The target is peptidyl-prolyl cis-trans isomerase C.

Target sequence: MADEVHCAHILVKTQKDANHLKERVLAGEDFGALAGEFSSCPSREHGGDLGWFGRGQMVKPFENAAFKAEPGEVCVCRTQFGWHVIKVLEKR

Starting binder sequence: GRSREVRAALAFLRPSFRFRARRLGLSRREARRFWRAFERGSRSREEVFEGFEEMIREMEREAAR

Structure prediction before any mutation:
């Protein structure tokens, strides 16, 4: 069971946009470039990278999705900020 | 204090902030001072998201001295 995750994300307003971006990532488009183009979160300036975090540190729906996913997996979740495309990079 | 919305936005960005500060070589004390000032100046979710990049740029300028 991992204690921390390292992930990147793209924040958009609608589920349709998040699902579309997930499809583009799975088709091989660069996640960081898509974050820079489409994300409304300031992490877009660094490819959507959020760094490492543990449980109890992030908004709960995001934390739940990130800790459930396997490294390399891309998932979508909703938070009070909108819709996130999450790429889990590492766990430790 | 701060509203739940502001606290949630700050918590969301804090890991990214820590990552950025470490890459710049800031000590934990220096990083904490930047973060605390940013917290005090942030009154809404929009201010947190809109102000984050300017705080990072200020840190970058400080680190380059």
């Amino acid at each position: 069971m991992a204690d921390e995750v390292h992930c990147a994300h793209i924040l958009v307003k609608t589920q349709k946009d998040a699902n579309h971006l997930k499809e583009r990532v799975l088709a091989g488009e660069d996640f960081g470039a898509l974050a820079g183009e489409f994300s409304s979160c300031p992490s877009r300036e660094h490819g959507g990278d959020l760094g490492w975090f543990g449980r109890g540190q992030m908004v709960k729906p995001f934390e739940n999705a990130a800790f459930k996913a396997e490294p390399g997996e891309v998932c979508v979740c909703r938070t009070q900020f909108g819709w996130h495309v999450i790429k889990v990079l590492e766990k430790r | 204090g701060r509203s739940r919305e502001v606290r949630a936005a700050l918590a969301f960005l804090r890991p990214s902030f820590r990552f950025r500060a470490r890459r710049l070589g800031l000590s934990r004390r220096e990083a904490r001072r930047f973060w605390r000032a940013f917290e005090r100046g942030s009154r809404s979710r929009e201010e947190v998201f809109e102000g984050f990049e300017e705080m990072i740029r200020e840190m970058e300028r400080e680190a380059a001295r």

All structures and substitution effects described here are computed predictions, not experimental measurements.

## Variant 1: R20L/R45M

R20L/R45M ranks lower than the starting design, which remains the template, the best design so far. In the template, binder Arg20 hydrogen-bonds to target His46 and binder Arg45 lies against target Phe81. The variant cannot be placed reliably, and neither substitution can be blamed alone.

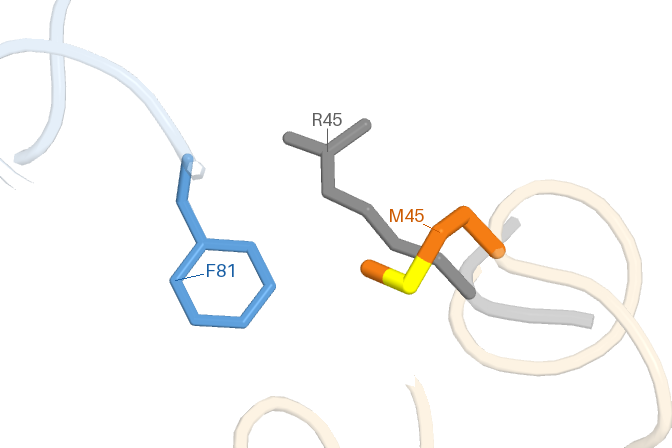
R45M beside target Phe81, with the old side chain gray, the new one orange and the target blue. Each close-up shows one of several predicted models, with close polar atoms joined by dashes; the text counts only contacts that most of the models share.

## Variant 2: F12W

F12W is predicted to be strongly deleterious. Binder Phe12, on helix 1, occupies a largely hydrophobic pocket formed by target His9, Cys41, Leu50, Met58, Val59, Phe62, Phe81 and His84. Tryptophan yields no dependable pose, perhaps because its indole is too large.

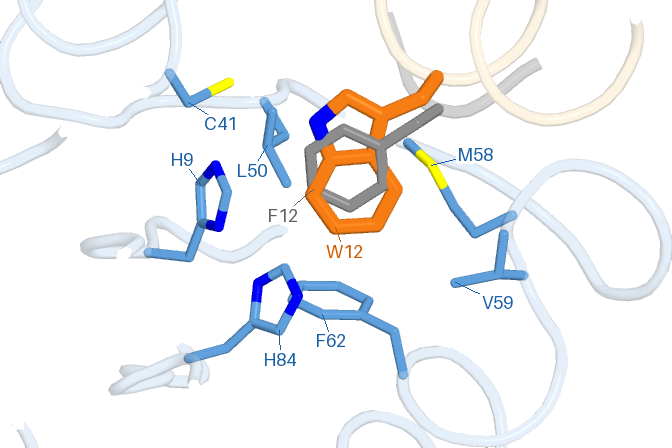
F12W among target His9, Cys41, Leu50, Met58, Val59, Phe62 and His84.

## Variant 3: P15V

P15V ranks far better and becomes the template. Proline contacts target Phe53, whereas valine meets Leu50. Binder Ala11 gains target Met58 and binder Phe19 gains target His46, although hydrogen bonds from binder Ser16 and Arg20 to target Leu50 and His46, respectively, disappear. Proline lacks a backbone amide hydrogen, so replacing it plausibly regularizes helix 1 and improves its seating.

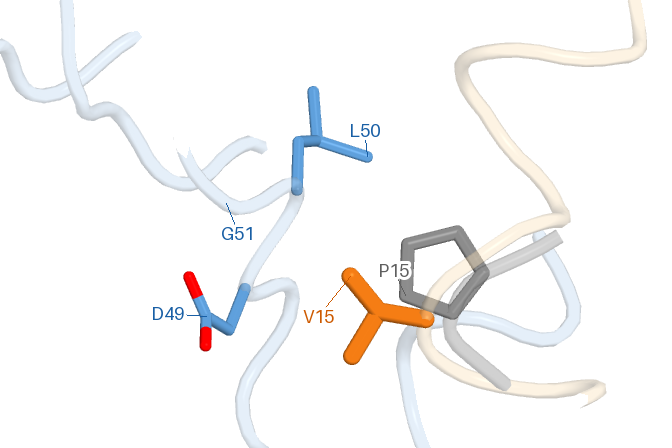
P15V near target Asp49, Leu50 and Gly51, with the old binder superposed on the new pose.

## Variant 4: E5N/A9M/S16M

E5N/A9M/S16M ranks far lower. In the template, binder Glu5 grazes target Gln80 and Phe81, binder Ala9 rests on that same ring, and binder Ser16 hydrogen-bonds to the backbone of target Pro42. Methionine may crowd the sites of the small residues, but no reliable complex is available to show this.

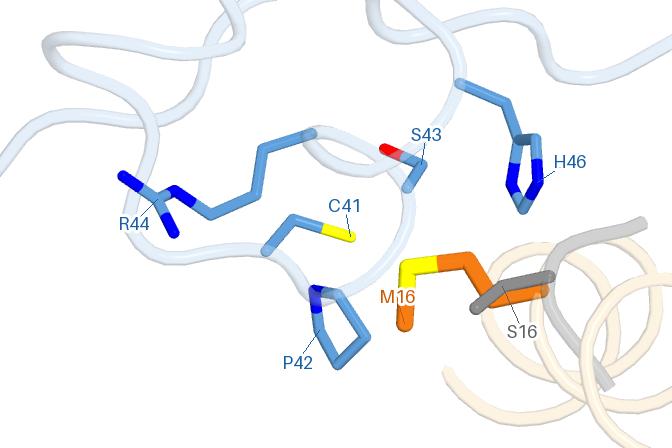
S16M superposed on the earlier pose, near target Cys41, Pro42, Ser43, Arg44 and His46.

## Variant 5: F12M

F12M ranks far worse. Methionine retains target Phe81 and His84 but loses His9, Leu50, Met58, Val59 and Phe62. A flexible chain apparently fills this pocket less well than a flat ring.

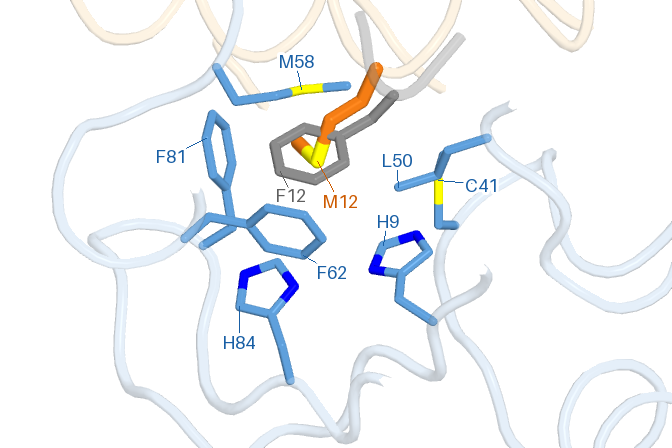
F12M among target His9, Cys41, Leu50, Met58, Phe62, Phe81 and His84.

## Variant 6: A9L/F12I

A strongly deleterious effect is predicted for A9L/F12I. The pair enlarges the alanine facing target Phe81 and replaces the pocket-filling ring with a β-branched chain. Either could spoil the fit, but the variant's placement is too uncertain to tell.

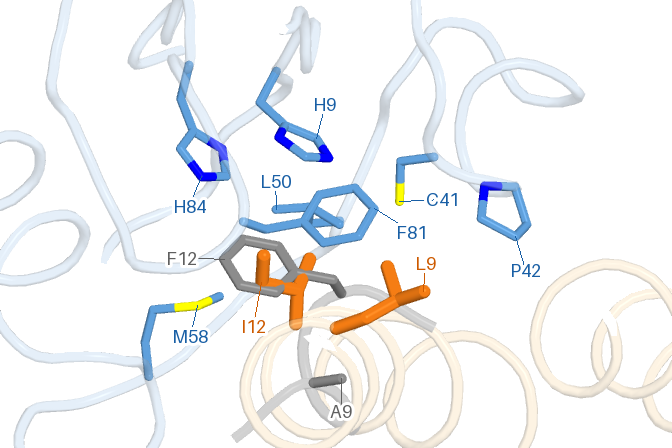
A9L/F12I near target His9, Cys41, Pro42, Leu50, Met58, Phe81 and His84.

## Variant 7: F12L

F12L ranks far lower than the template. Of the target's pocket residues, leucine reaches only Met58 and Phe81, suggesting that this template depends on the broader reach of the ring.

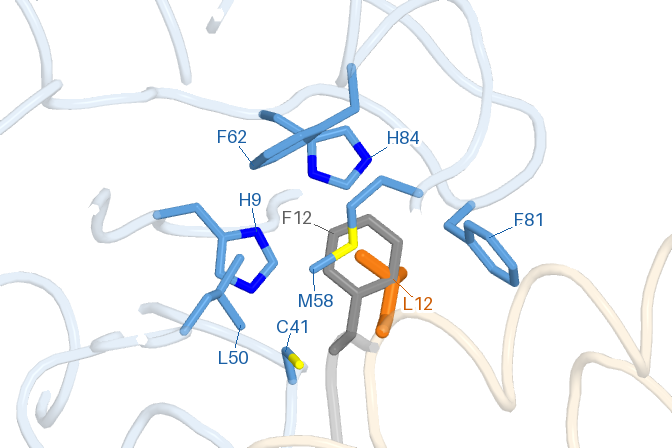
F12L among target His9, Cys41, Leu50, Met58, Phe62, Phe81 and His84.

## Variant 8: A8T/A11Q/E54R

A8T/A11Q/E54R ranks higher and is carried forward. Binder Thr8 keeps alanine's contact with target Phe81, adds Met58 and Val59, and hydrogen-bonds to the Val59 backbone. Binder Gln11 keeps target Met58, adds Phe53, and hydrogen-bonds to Gln57 and the backbones of Leu50 and Trp52. Binder Arg4 also engages target Gly56 and Met58.

Binder position 54, on helix 3, makes no persistent contact before or after. The helix 1 substitutions are thus the likelier contributors, although none is isolated.

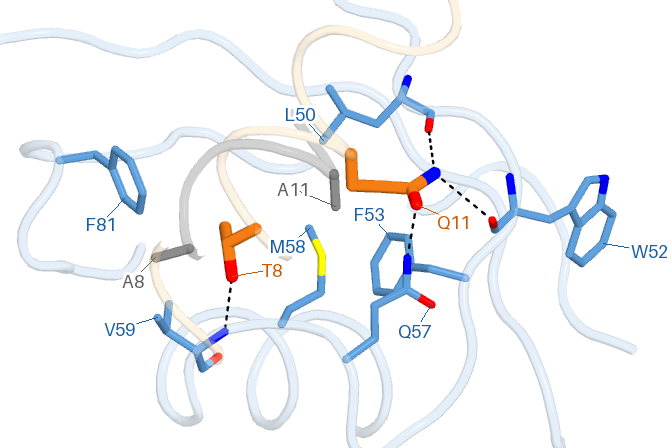
A8T/A11Q beside target Leu50, Trp52, Phe53, Gln57, Met58, Val59 and Phe81.

## Variant 9: T8L/F19K

T8L/F19K ranks worse. Binder Lys19 preserves the contact with target His46 and adds a salt bridge to Asp49. However, binder Leu8 has no hydroxyl to bond with the backbone of target Val59, and binder Arg4 releases target Gly56 and Met58. These losses may outweigh the new ion pair.

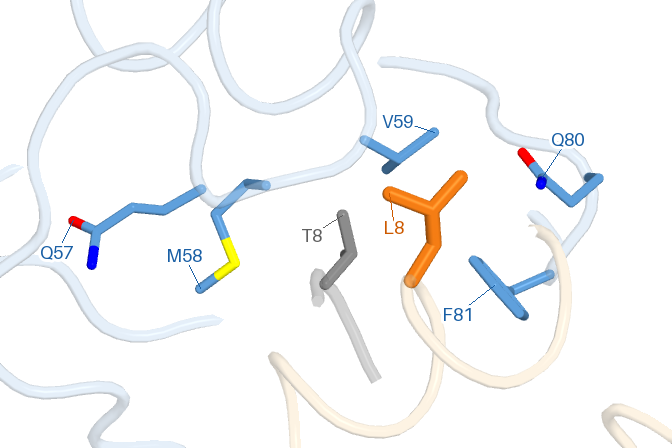
T8L beside target Gln57, Met58, Val59, Gln80 and Phe81.

## Variant 10: E5S/R7L/L13V

E5S/R7L/L13V is predicted to be neutral and is not retained. Binder Ser5 only brushes target Phe81, where glutamate packs in the template. Binder Leu7 keeps target Gln57 but loses arginine's hydrogen bond to the Gly56 backbone, while binder Val13 still meets target Pro42. New contacts from binder Ser16 and Phe52 to that proline may offset the losses.

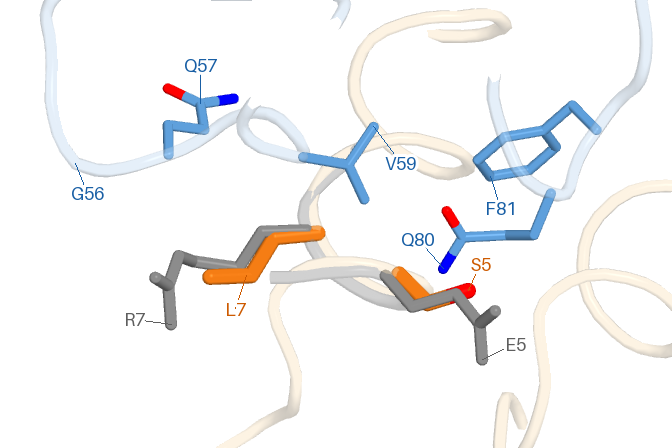
E5S/R7L near target Gly56, Gln57, Val59, Gln80 and Phe81.

## Variant 11: F12L

On the present template, F12L ranks about the same and is not adopted. Leucine holds target His9, Leu50 and Phe81 but gives up Cys41, Met58, Phe62 and His84. The contrast with variant 7 suggests that the interactions acquired in variant 8 can compensate for a less completely filled pocket.

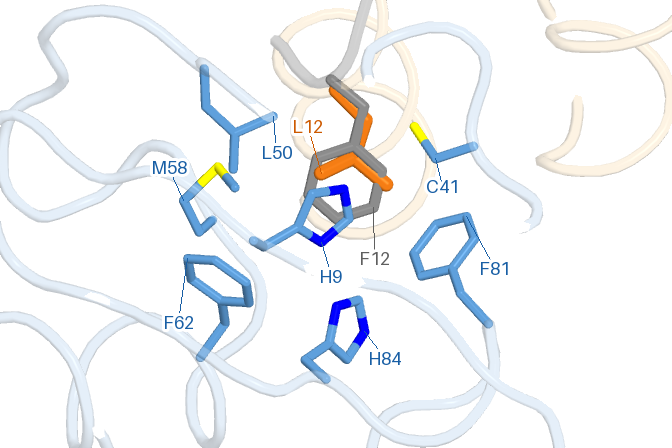
F12L surrounded by target His9, Cys41, Leu50, Met58, Phe62, Phe81 and His84.

## Variant 12: R4V/R7Y/F12Y

R4V/R7Y/F12Y ranks far worse. Binder Val4 abandons arginine's contacts around target Met58 and its salt bridge to Glu63, and binder Tyr7 loses the bond to the backbone of target Gly56. Binder Tyr12 keeps most pocket contacts, though burying its hydroxyl may be costly. Binder Thr8 and Gln11 also lose bonds to the target backbone, leaving no single evident cause.

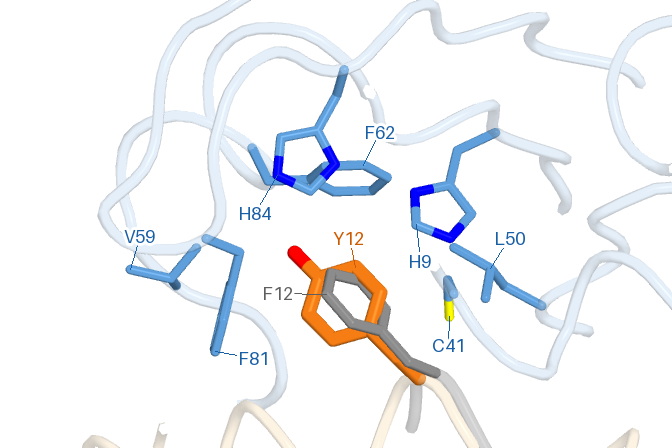
F12Y among target His9, Cys41, Leu50, Val59, Phe62, Phe81 and His84.

## Variant 13: R7E/T8A/F12L

R7E/T8A/F12L is predicted to be strongly deleterious. Binder Glu7 and Ala8 forfeit hydrogen bonds to the backbones of target Gly56 and Val59, and binder Leu12 touches only target Leu50, Met58 and Phe81. Since F12L alone is neutral on this template, the other substitutions are implicated, whether by themselves or together with leucine.

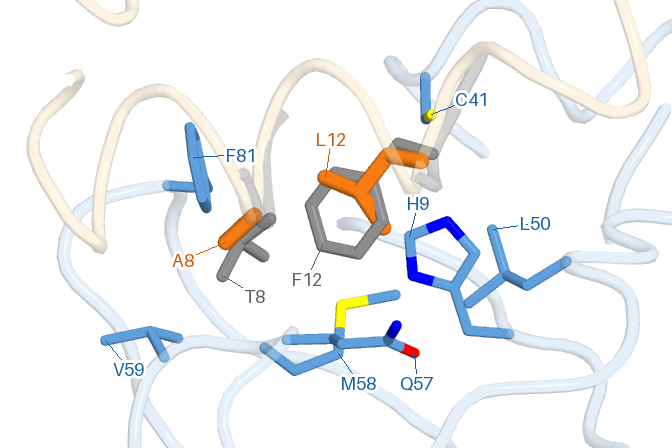
T8A/F12L near target His9, Cys41, Leu50, Gln57, Met58, Val59 and Phe81.

## Variant 14: T8I/Q11L/F19Q

With T8I/Q11L/F19Q, the design ranks far lower. Binder Ile8 keeps threonine's packing partners but not its hydrogen bond, and binder Leu11 touches target Gln57 and Met58 without glutamine's polar network. Binder Gln19 gains a hydrogen bond to target His46, which apparently cannot make up for these changes and the reduced packing of binder Arg4.

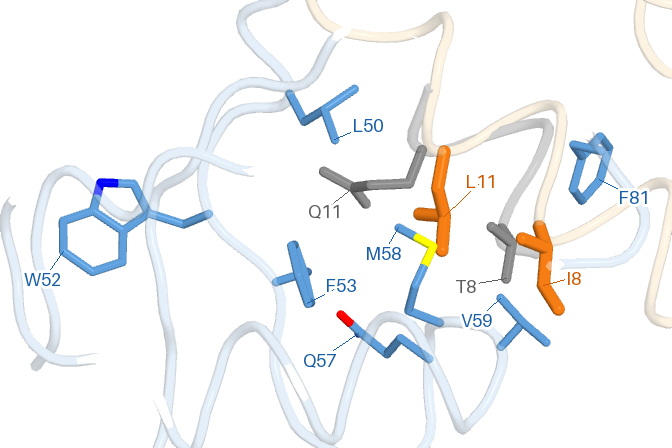
T8I/Q11L beside target Leu50, Trp52, Phe53, Gln57, Met58, Val59 and Phe81.

## Variant 15: Q11M/E60R

Q11M/E60R is predicted to be beneficial and becomes the template. Binder Met11 lies against target Gln57 and Met58, surrendering glutamine's hydrogen bonds, while binder Arg14 now bonds to the backbone of target Trp52 and may take over that polar role. Binder Arg20 and Arg45 gain target Glu45 and Gln80, respectively.

Glutamine's network is therefore dispensable here, so its loss need not explain variant 14. Binder position 60 has no lasting contact in either form, but its charge reversal could contribute at a distance.

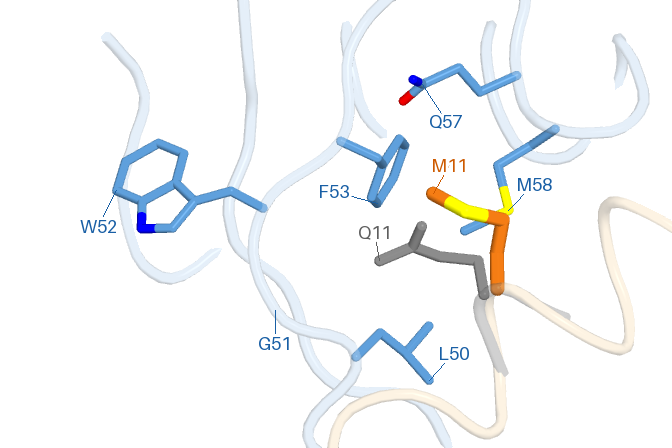
Q11M beside target Leu50, Gly51, Trp52, Phe53, Gln57 and Met58.

## Variant 16: R23H/F52L

R23H/F52L ranks lower. Neither residue at binder position 23 consistently touches the target, and binder Leu52 meets target Pro42 as phenylalanine does. Contacts shift elsewhere, but they do not clearly explain the decline.

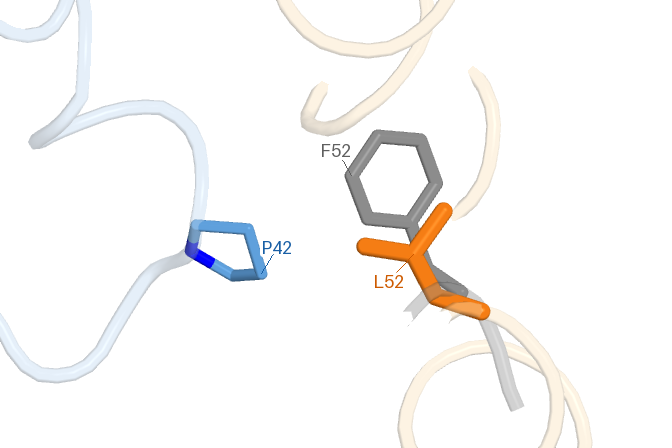
F52L beside target Pro42.

## Variant 17: F12L

Applied to the Met11 template, F12L ranks far worse. Leucine keeps target His9, Leu50 and Phe81, exactly as in the neutral variant 11, so its contacts do not explain the difference. Possibly the hydrogen bonds of binder Gln11, now absent, help the design tolerate the smaller side chain.

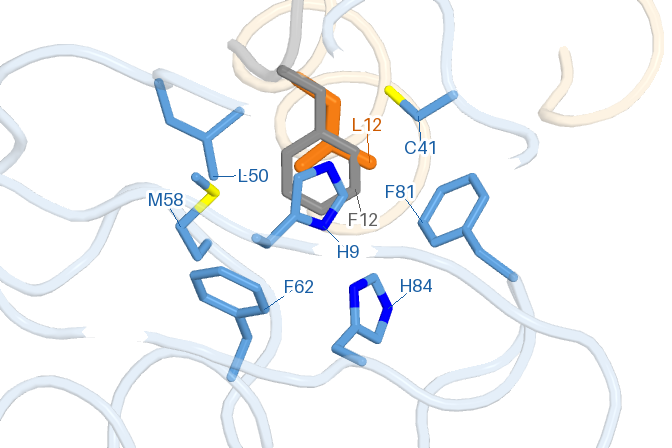
F12L amid target His9, Cys41, Leu50, Met58, Phe62, Phe81 and His84.

## Variant 18: T8A/R20I/R23H

T8A/R20I/R23H ranks far lower. Binder Ala8 still touches target Val59 but loses the hydrogen bond, along with Met58 and Phe81. Binder position 20 moves from target Glu45 to His46, while binder position 23 remains unengaged. Removal of threonine is a plausible cause, although it is not tested alone.

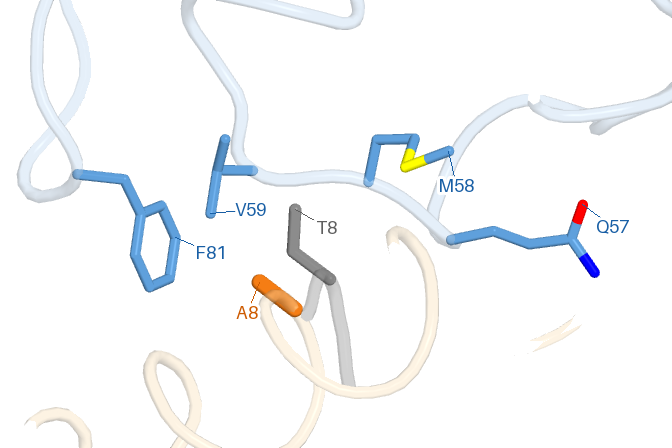
T8A beside target Gln57, Met58, Val59 and Phe81.

## Final design and target preferences

The best design is variant 15, which carries A8T/A11M/P15V/E54R/E60R relative to the start. It ranks far better than the starting design, and its interface is predicted with confidence.

Final binder sequence: GRSREVRTALMFLRVSFRFRARRLGLSRREARRFWRAFERGSRSREEVFEGFERMIREMRREAAR

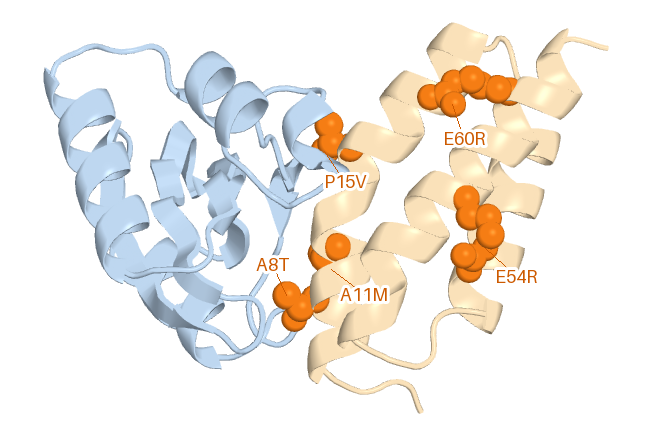
The final complex, with the target pale blue, the binder pale orange and side chains that differ from the start as orange spheres.

The predictions favor an interface carried by binder helix 1, with phenylalanine at position 12 filling the pocket around target Leu50, Met58, Phe62 and Phe81. At binder position 15, they strongly prefer valine to proline. Threonine appears to suit binder position 8 by combining packing with a hydrogen bond to the backbone of target Val59: every variant removing it ranks lower, though always with other substitutions. Binder position 11 accommodates glutamine or methionine against target Met58, the latter with binder Arg14 bonding to the target backbone. On helix 3, binder Phe49 and Phe52 provide hydrophobic cover for target Pro42, while binder Arg45 meets target Gln80 and Phe81.

The predictions chiefly disfavor replacing binder Phe12. Tryptophan and methionine rank far lower, as do combinations containing isoleucine or tyrosine, and leucine is tolerated on only one template. More tentatively, they also disfavor bulky residues at binder position 9 and purely nonpolar ones at position 8.